A binding site that mixes oily and charged side chains poses a chemical problem: a partner must cover the oily ones without leaving the charges stranded away from water. Large ribosomal subunit protein uL13 from unclassified Elusimicrobiota presents such a surface, here to a helical minibinder of 89 residues. All structures and outcomes below are computed, so they are plausible predictions that no measurement has confirmed.

Target sequence: MNTRSWYLIDATEIPLGRLSTAAVKILQGKGKVEYAPNKDIGDYVVVTNAGKIKLTGKKLDQKLEYRHSGYPGGDKYIIYKELIEREPERIIKLSISGMLPKNRLRKPMLKRLKIFKKDAKQLEGKCQKIKAI

Starting binder: DSEKFRALDRFIAEAKAEAVRELEAASRRGIPALHRMEDELKRRFTREFAQFLRENPFKSEENRRIAMWLFKLLLVFVGDKADELEDLQ

Co-folded model of the target and the binder:
Amino acid sequence: MNTRSWYLIDATEIPLGRLSTAAVKILQGKGKVEYAPNKDIGDYVVVTNAGKIKLTGKKLDQKLEYRHSGYPGGDKYIIYKELIEREPERIIKLSISGMLPKNRLRKPMLKRLKIFKKDAKQLEGKCQKIKAI
Amino acid sequence: DSEKFRALDRFIAEAKAEAVRELEAASRRGIPALHRMEDELKRRFTREFAQFLRENPFKSEENRRIAMWLFKLLLVFVGDKADELEDLQ
């Protein structure tokens, strides 16, 4: 039986969609010779610096500097900013879970996903660092 | 729609507190009870959120989508808490 590998993705300034796609590939084991859609042969993914993830939607970032008064979307920015500070792990987990197949393998795959606001401490030594570009 | 987002924030905060209490109590009865409670809370909160949207109709489609997204994060929280308690077993 093959031992599962551990990969680390630093979320700093990585767009959420790109990070999620990279994580899903690793969790599924897509790229392994033995890959099959019904086999649970994926690897562990460790995400660090979750609070520094870049949300998709450049318009939001751009508009927040100019539209404090009268803009209907102003409350949306405050909510997103607060959520990035409070629950960045769940934002990333929600994105990844939405990309995984909705079958019996989904829960085991999500259990191999470890998300940290800052560094992963001792886990970082086990991991092969990769870029989600 | 600021007032509706404040009401939503209260709804989510209360749901999180309820989920913690109910999941902790269920975990003492075992892992099957824990996951039955997880599923029950998700169904309960989904019904309650549907009622919240009927009572608090957002004026813009964009704001309604944001509310839906915030609610989905609540469901992730419920699953995370259940998994945390299972791992402590």

## Trial 1: Leu73Asp

Problem: What does Leu73Asp, in the binder's third helix, do?

Solution: It is predicted to bind far worse. Leu73 rests against the target's Arg90, Ile91 and Leu94, whereas the aspartate variant finds no reliable pose. Burying a charge among hydrocarbon groups is probably too costly. The start remains the current lead.

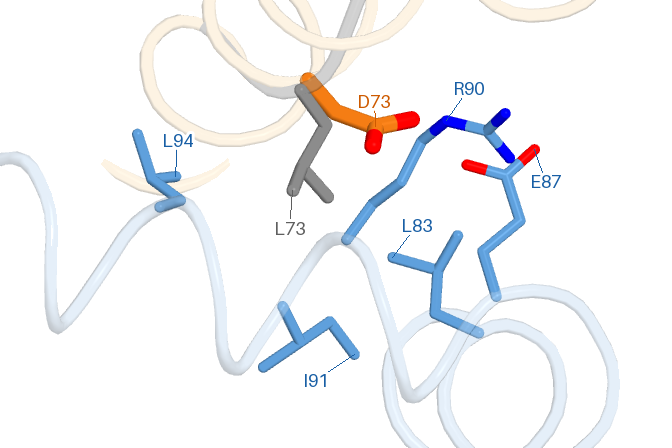
Leu73Asp laid onto the earlier pose, with the old side chain gray, the new one orange, and target Leu83, Glu87, Arg90, Ile91 and Leu94 blue. Here and below, any dashes link polar atoms that lie close in one sampled model; the text counts only contacts that most of the models share.

## Trial 2: Phe5Leu/Leu73Trp

Problem: How does Phe5Leu/Leu73Trp, spanning the first and third helices, fare?

Solution: The calculation strongly disfavors it. Phe5 originally touches the target's Ile79, but the variant cannot be placed with confidence. Tryptophan may crowd position 73, although the two mutations' effects cannot be separated.

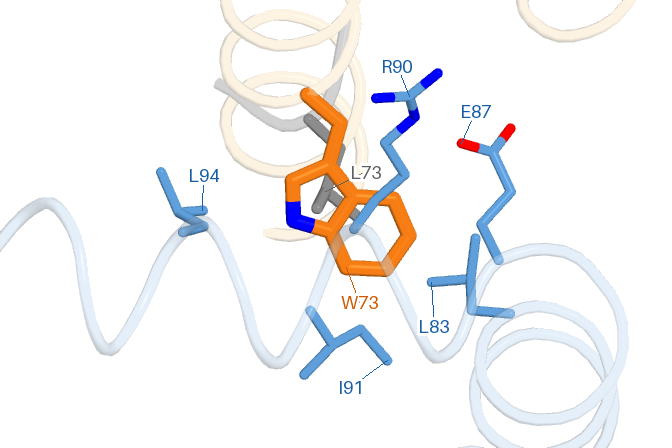
Leu73Trp beside target Leu83, Arg90, Ile91 and Leu94.

## Trial 3: Glu62Asp

Problem: Does shortening a third-helix acid through Glu62Asp matter?

Solution: Predicted binding is about the same. Glutamate only grazes the target's Lys76, while aspartate forms a salt bridge with it. Competition from water may leave such a pair worth little, and the mutation is not kept.

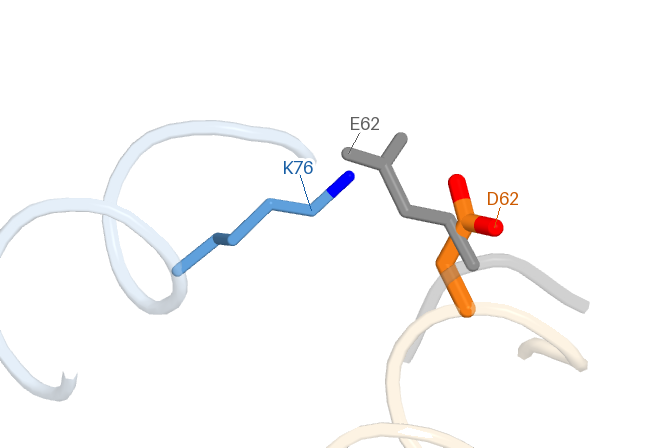
Glu62Asp beside target Lys76.

## Trial 4: Asp9Arg/Leu70Ile

Problem: What follows from Asp9Arg/Leu70Ile, a charge reversal and a change in branching?

Solution: The pair is predicted to improve binding and enters the current lead. In the first helix, Asp9 has no lasting partner, but the longer, positive Arg9 pairs with the target's Glu82. In the third, residue 70 shifts from the target's Ile79 to its Leu83. Either mutation, or both, could supply the gain.

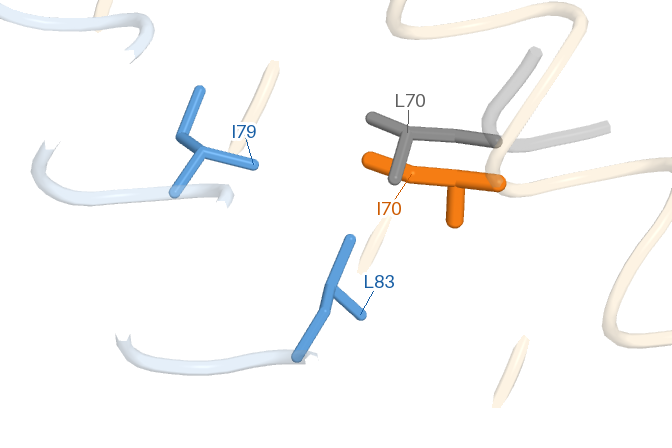
Leu70Ile with target Ile79 and Leu83.

## Trial 5: Phe77Trp

Problem: How does Phe77Trp, which enlarges a third-helix ring, compare?

Solution: This variant is predicted to bind worse. Both rings lie against the target's Arg90, so the contacts do not explain the loss.

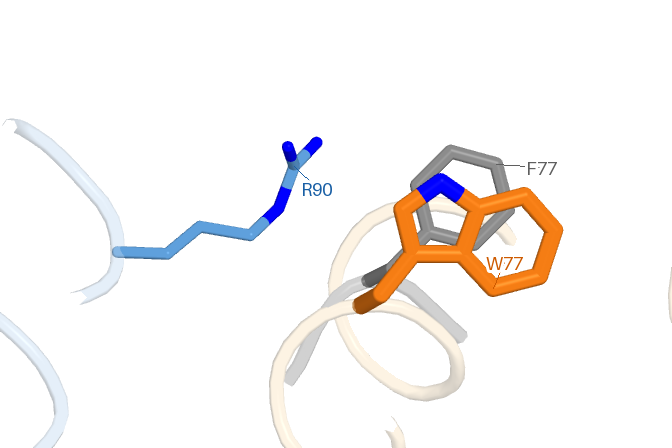
Phe77Trp next to target Arg90.

## Trial 6: Leu73Asn/Asp80Tyr

Problem: What happens with Leu73Asn/Asp80Tyr in the third helix?

Solution: Binding is predicted to be greatly impaired, and no dependable pose emerges. In the current lead, Leu73 meets the target's Leu83, Arg90, Ile91 and Leu94, while Asp80 forms salt bridges with target Arg90 and Lys93. A buried amide and a missing negative charge are both plausible causes.

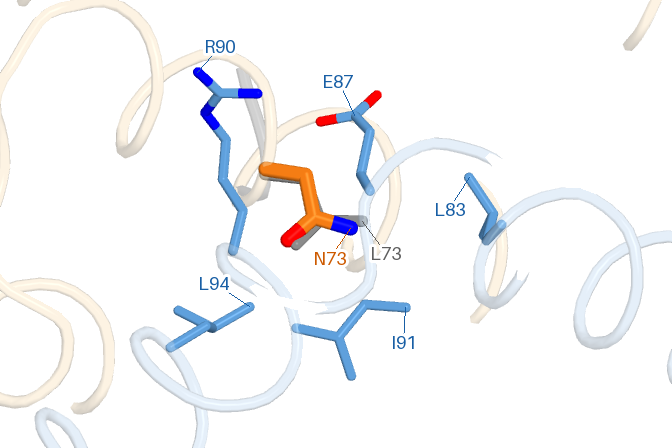
Leu73Asn overlaid on the earlier pose, with target Leu83, Arg90, Ile91 and Leu94.

## Trial 7: Leu73Phe

Problem: What is the effect of Leu73Phe, which stays hydrophobic?

Solution: It is heavily disfavored by the calculation. Phenylalanine keeps leucine's partners, but the binder's Trp69 leaves target Leu83 and its Glu62 leaves target Lys76. New contacts from binder Phe5, Arg6 and Glu38 to target Lys76, Asp75 and Lys107, respectively, do not compensate. The rigid ring may disturb the surrounding fit.

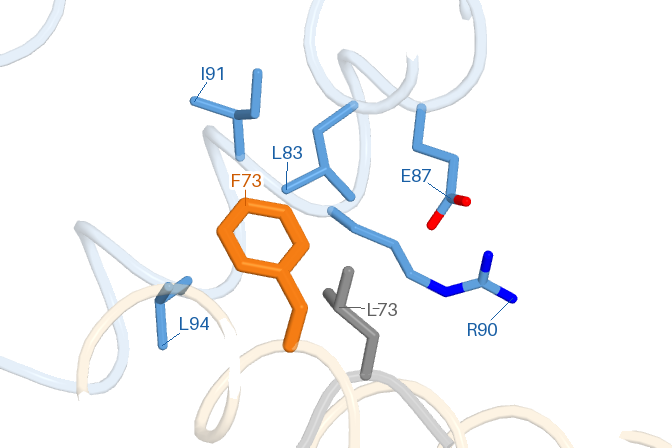
Leu73Phe among target Leu83, Arg90, Ile91 and Leu94.

## Trial 8: Lys72Trp/Leu73Tyr

Problem: How do adjacent aromatics from Lys72Trp/Leu73Tyr perform?

Solution: The design is predicted to bind much worse. Lys72 and Leu73 both lean on the target's Leu94, and with them replaced the binder's placement is uncertain. Tyrosine's bulk is a reasonable suspect given Leu73Phe, but Lys72Trp is not tested alone.

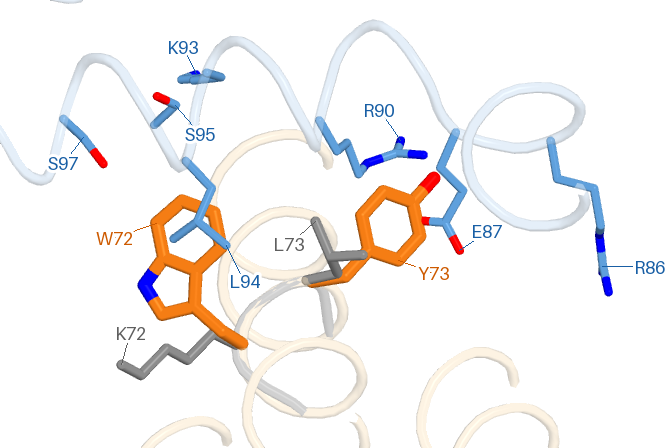
Lys72Trp/Leu73Tyr laid onto the earlier pose, near target Glu87, Arg90, Lys93 and Leu94.

## Trial 9: Ile70Tyr

Problem: What does Ile70Tyr bring to the third helix?

Solution: It is predicted to impair binding severely. Tyrosine retains isoleucine's contact with the target's Leu83, reaches its Ile79 and hydrogen-bonds to its Glu82. These additions do not account for the result; the ring may be too large to fit without strain.

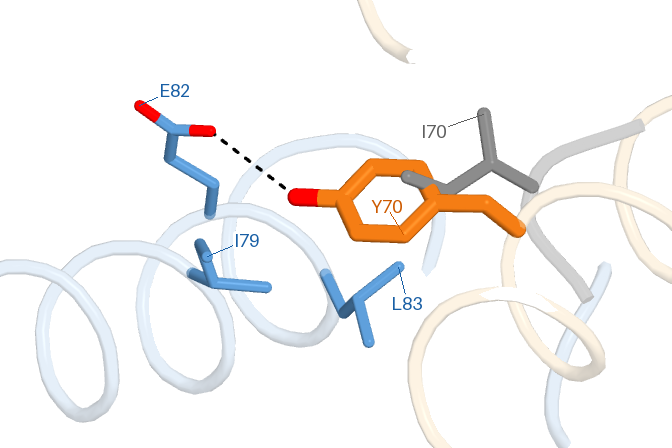
Ile70Tyr with target Ile79, Glu82 and Leu83.

## Trial 10: Leu73Ala

Problem: What if Leu73Ala trims the side chain to a methyl group?

Solution: Predicted binding is far worse, with no trustworthy pose. Alanine adds neither charge nor bulk, which suggests that leucine is needed to fill the space between the target's Leu83, Arg90, Ile91 and Leu94.

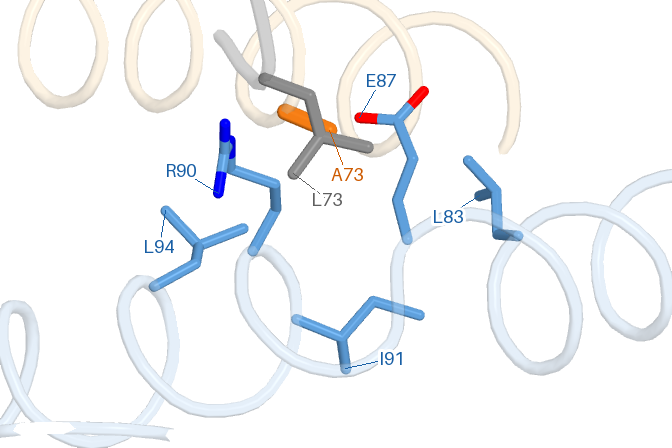
Leu73Ala facing target Leu83, Arg90, Ile91 and Leu94.

## Trial 11: Val76Lys

Problem: How does the binder respond to Val76Lys, one helical turn further along?

Solution: The calculation disfavors it by a wide margin. Valine sits against the target's Arg90, Lys93 and Leu94, while the lysine variant has no convincing placement. It probably sacrifices compact hydrophobic packing and brings like charges together.

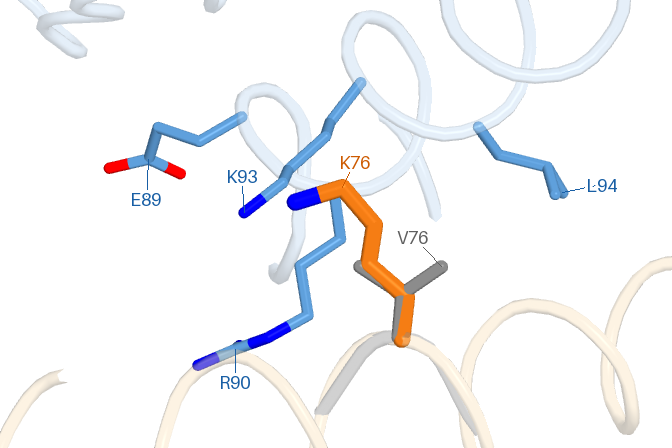
Val76Lys overlaid on the earlier pose, with target Glu89, Arg90, Lys93 and Leu94.

## Trial 12: Ile66Phe

Problem: What comes of Ile66Phe, early in the third helix?

Solution: It is predicted to bind better and becomes the current lead. Phenylalanine keeps isoleucine's contacts with the target's Lys76 and Tyr80 and adds Ile79, plausibly covering more nonpolar surface. The binder's Phe5 now touches target Lys76, Asn63 hydrogen-bonds to that lysine, and Glu62 stops packing against it. Binder Arg9 also reaches target Ile79.

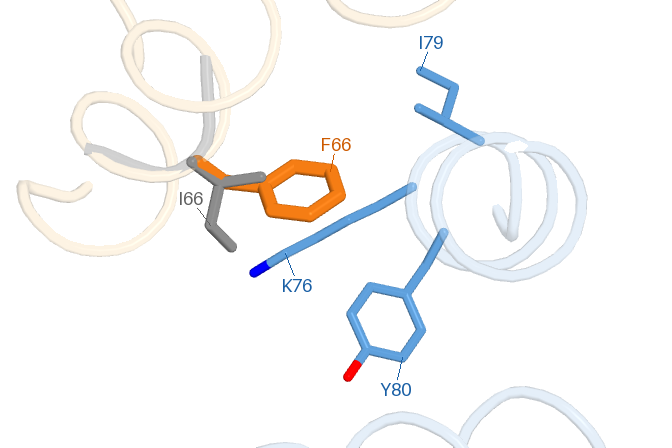
Ile66Phe with target Lys76, Ile79 and Tyr80, the old binder laid onto the new pose.

## Trial 13: Arg9Ala

Problem: Does Arg9Ala in the first helix make a difference?

Solution: The mutation is predicted to impair binding. Alanine gives up both the salt bridge to the target's Glu82 and packing against its Ile79, which binder Ile70 also stops touching. Arginine therefore appears to contribute in its own right.

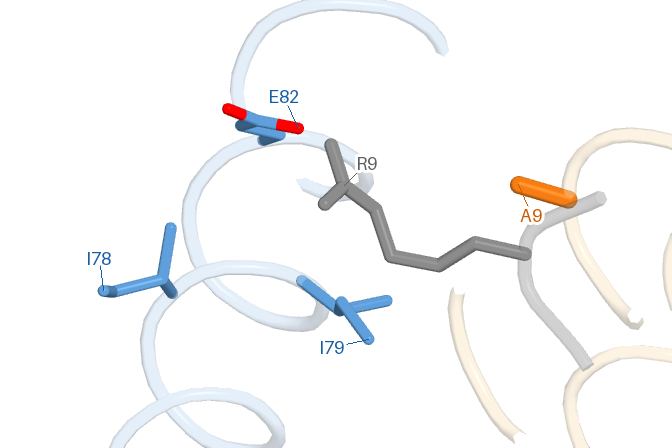
Arg9Ala near target Ile78, Ile79 and Glu82.

## Trial 14: Leu73Ser

Problem: Where does Leu73Ser, with its small polar side chain, stand?

Solution: It is predicted to bind far worse. Serine merely brushes the target's Leu83 and Arg90 and loses Ile91 and Leu94, probably leaving a gap. The binder's Lys72 parts from target Leu94 and its Glu62 loses the bridge to target Lys76, though Arg9 picks up target Ile78.

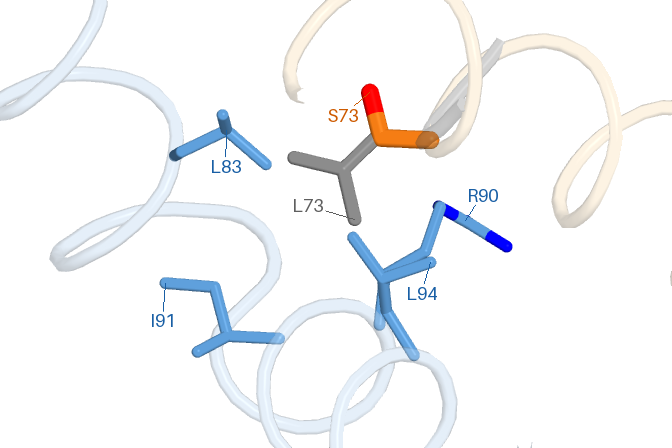
Leu73Ser among target Leu83, Arg90, Ile91 and Leu94.

## Trial 15: Arg9Phe

Problem: What happens when Arg9Phe exchanges a charge for a ring?

Solution: The exchange is disfavored by the calculation. Phenylalanine still touches the target's Ile79 but cannot form a salt bridge with Glu82, suggesting that packing alone is insufficient here. Target Lys76 also loses binder Phe5 and Asn63 while regaining packing with Glu62, and binder Ile70 leaves target Ile79.

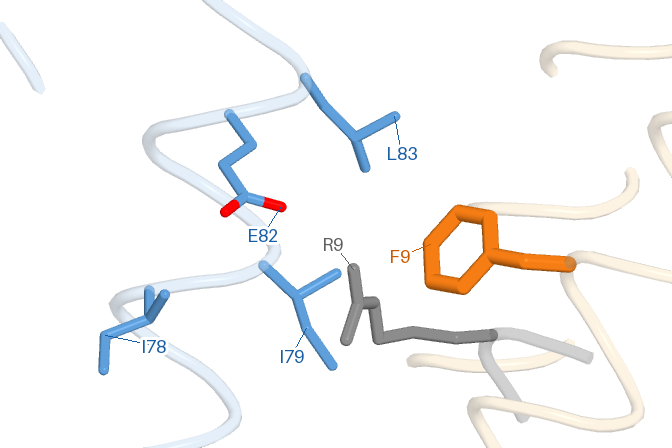
Arg9Phe with target Ile78, Ile79, Glu82 and Leu83.

## Trial 16: Phe5Trp

Problem: How does Phe5Trp, which enlarges a first-helix ring, compare?

Solution: The calculation favors it, and it is carried into the current lead. Both rings contact the target's Asp75, Lys76 and Ile79. Meanwhile, binder Phe66 loses target Ile79 and binder Trp69 loses target Tyr80. The broader indole may cover its patch more fully, but the contacts alone do not explain the gain.

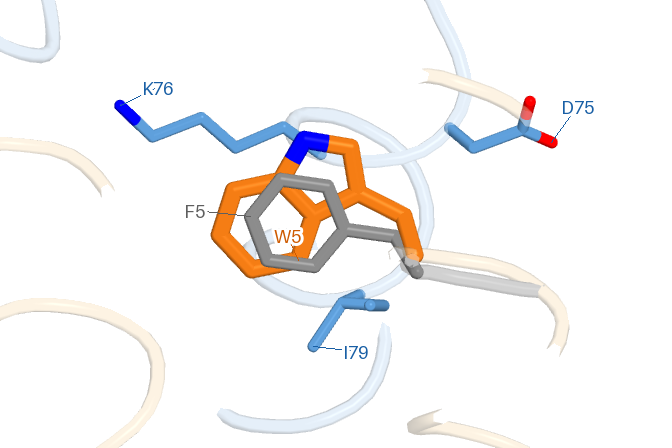
Phe5Trp against target Asp75, Lys76 and Ile79.

## Trial 17: Leu73Phe

Problem: How does Leu73Phe fare now that the binder carries Trp5 and Phe66?

Solution: Once more, predicted binding is much worse. The ring keeps leucine's partners, but binder Trp69 trades the target's Leu83 and Ile91 for Tyr80. As in trial 7, the cost may lie in displacing this neighbor.

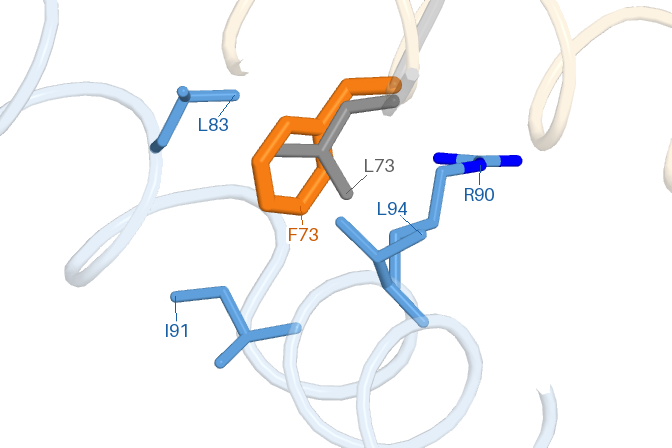
Leu73Phe beside target Leu83, Arg90, Ile91 and Leu94.

## Trial 18: Glu62Asp

Problem: What does Glu62Asp do in this setting?

Solution: The calculation is essentially indifferent, and glutamate stays. Glancing contacts with the target's Leu60 and Lys76 give way to an equally faint one with its Lys63, as suits a peripheral position.

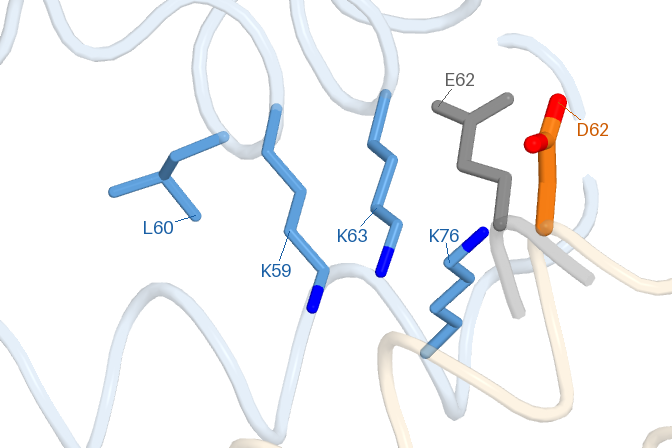
Glu62Asp near target Lys59, Leu60, Lys63 and Lys76.

## Trial 19: Phe77Tyr

Problem: Does adding a hydroxyl through Phe77Tyr change anything?

Solution: Predicted binding hardly changes, so the current lead stands. Tyrosine lies against the target's Arg90 as phenylalanine does. This position seems to accept a six-membered ring more readily than tryptophan's fused rings.

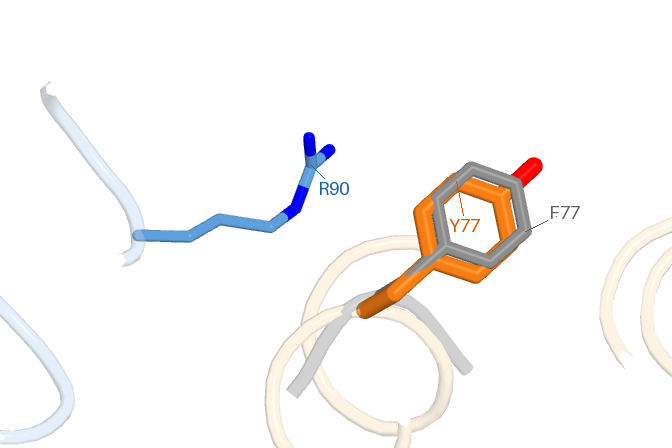
Phe77Tyr next to target Arg90.

## The best design and what the target wants

The best design is the one from trial 16. It carries Phe5Trp/Asp9Arg/Ile66Phe/Leu70Ile, has a confidently modelled interface, and is predicted to bind far better than the start.

Final binder: DSEKWRALRRFIAEAKAEAVRELEAASRRGIPALHRMEDELKRRFTREFAQFLRENPFKSEENRRFAMWIFKLLLVFVGDKADELEDLQ

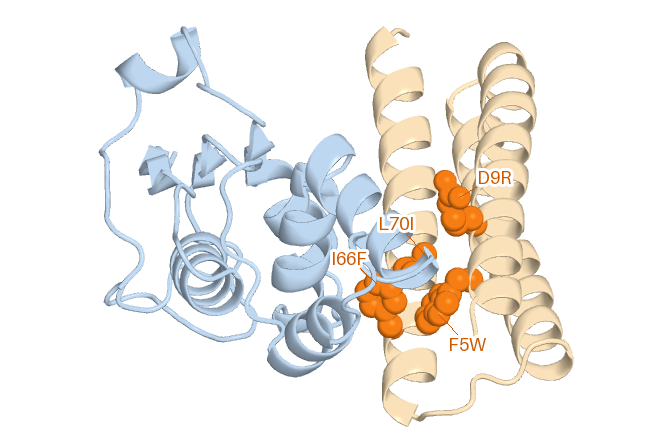
The final complex, with the target pale blue, the binder pale orange and the side chains that differ from the start as orange spheres.

The predictions favor a closely fitted hydrophobic strip on the binder's third helix. Its center is Leu73, set among the target's Leu83, Arg90, Ile91 and Leu94 and flanked by binder Trp69, Ile70 and Val76. Phenylalanine is preferred to isoleucine at position 66, and phenylalanine or tyrosine suits position 77. On the first helix, the calculation favors tryptophan at 5 and arginine at 9, whose long chain covers target Ile79 while its charge meets Glu82.

Around this core, binder Arg6 and Lys16 pair with target Asp75 and Glu87, binder Asp80 with target Arg90 and Lys93, and binder Asp83 with target Lys111, though no trial isolates their worth. The predictions argue against smaller, polar or aromatic residues at binder position 73, tyrosine at 70, lysine at 76, tryptophan at 77, and losing the positive charge at 9.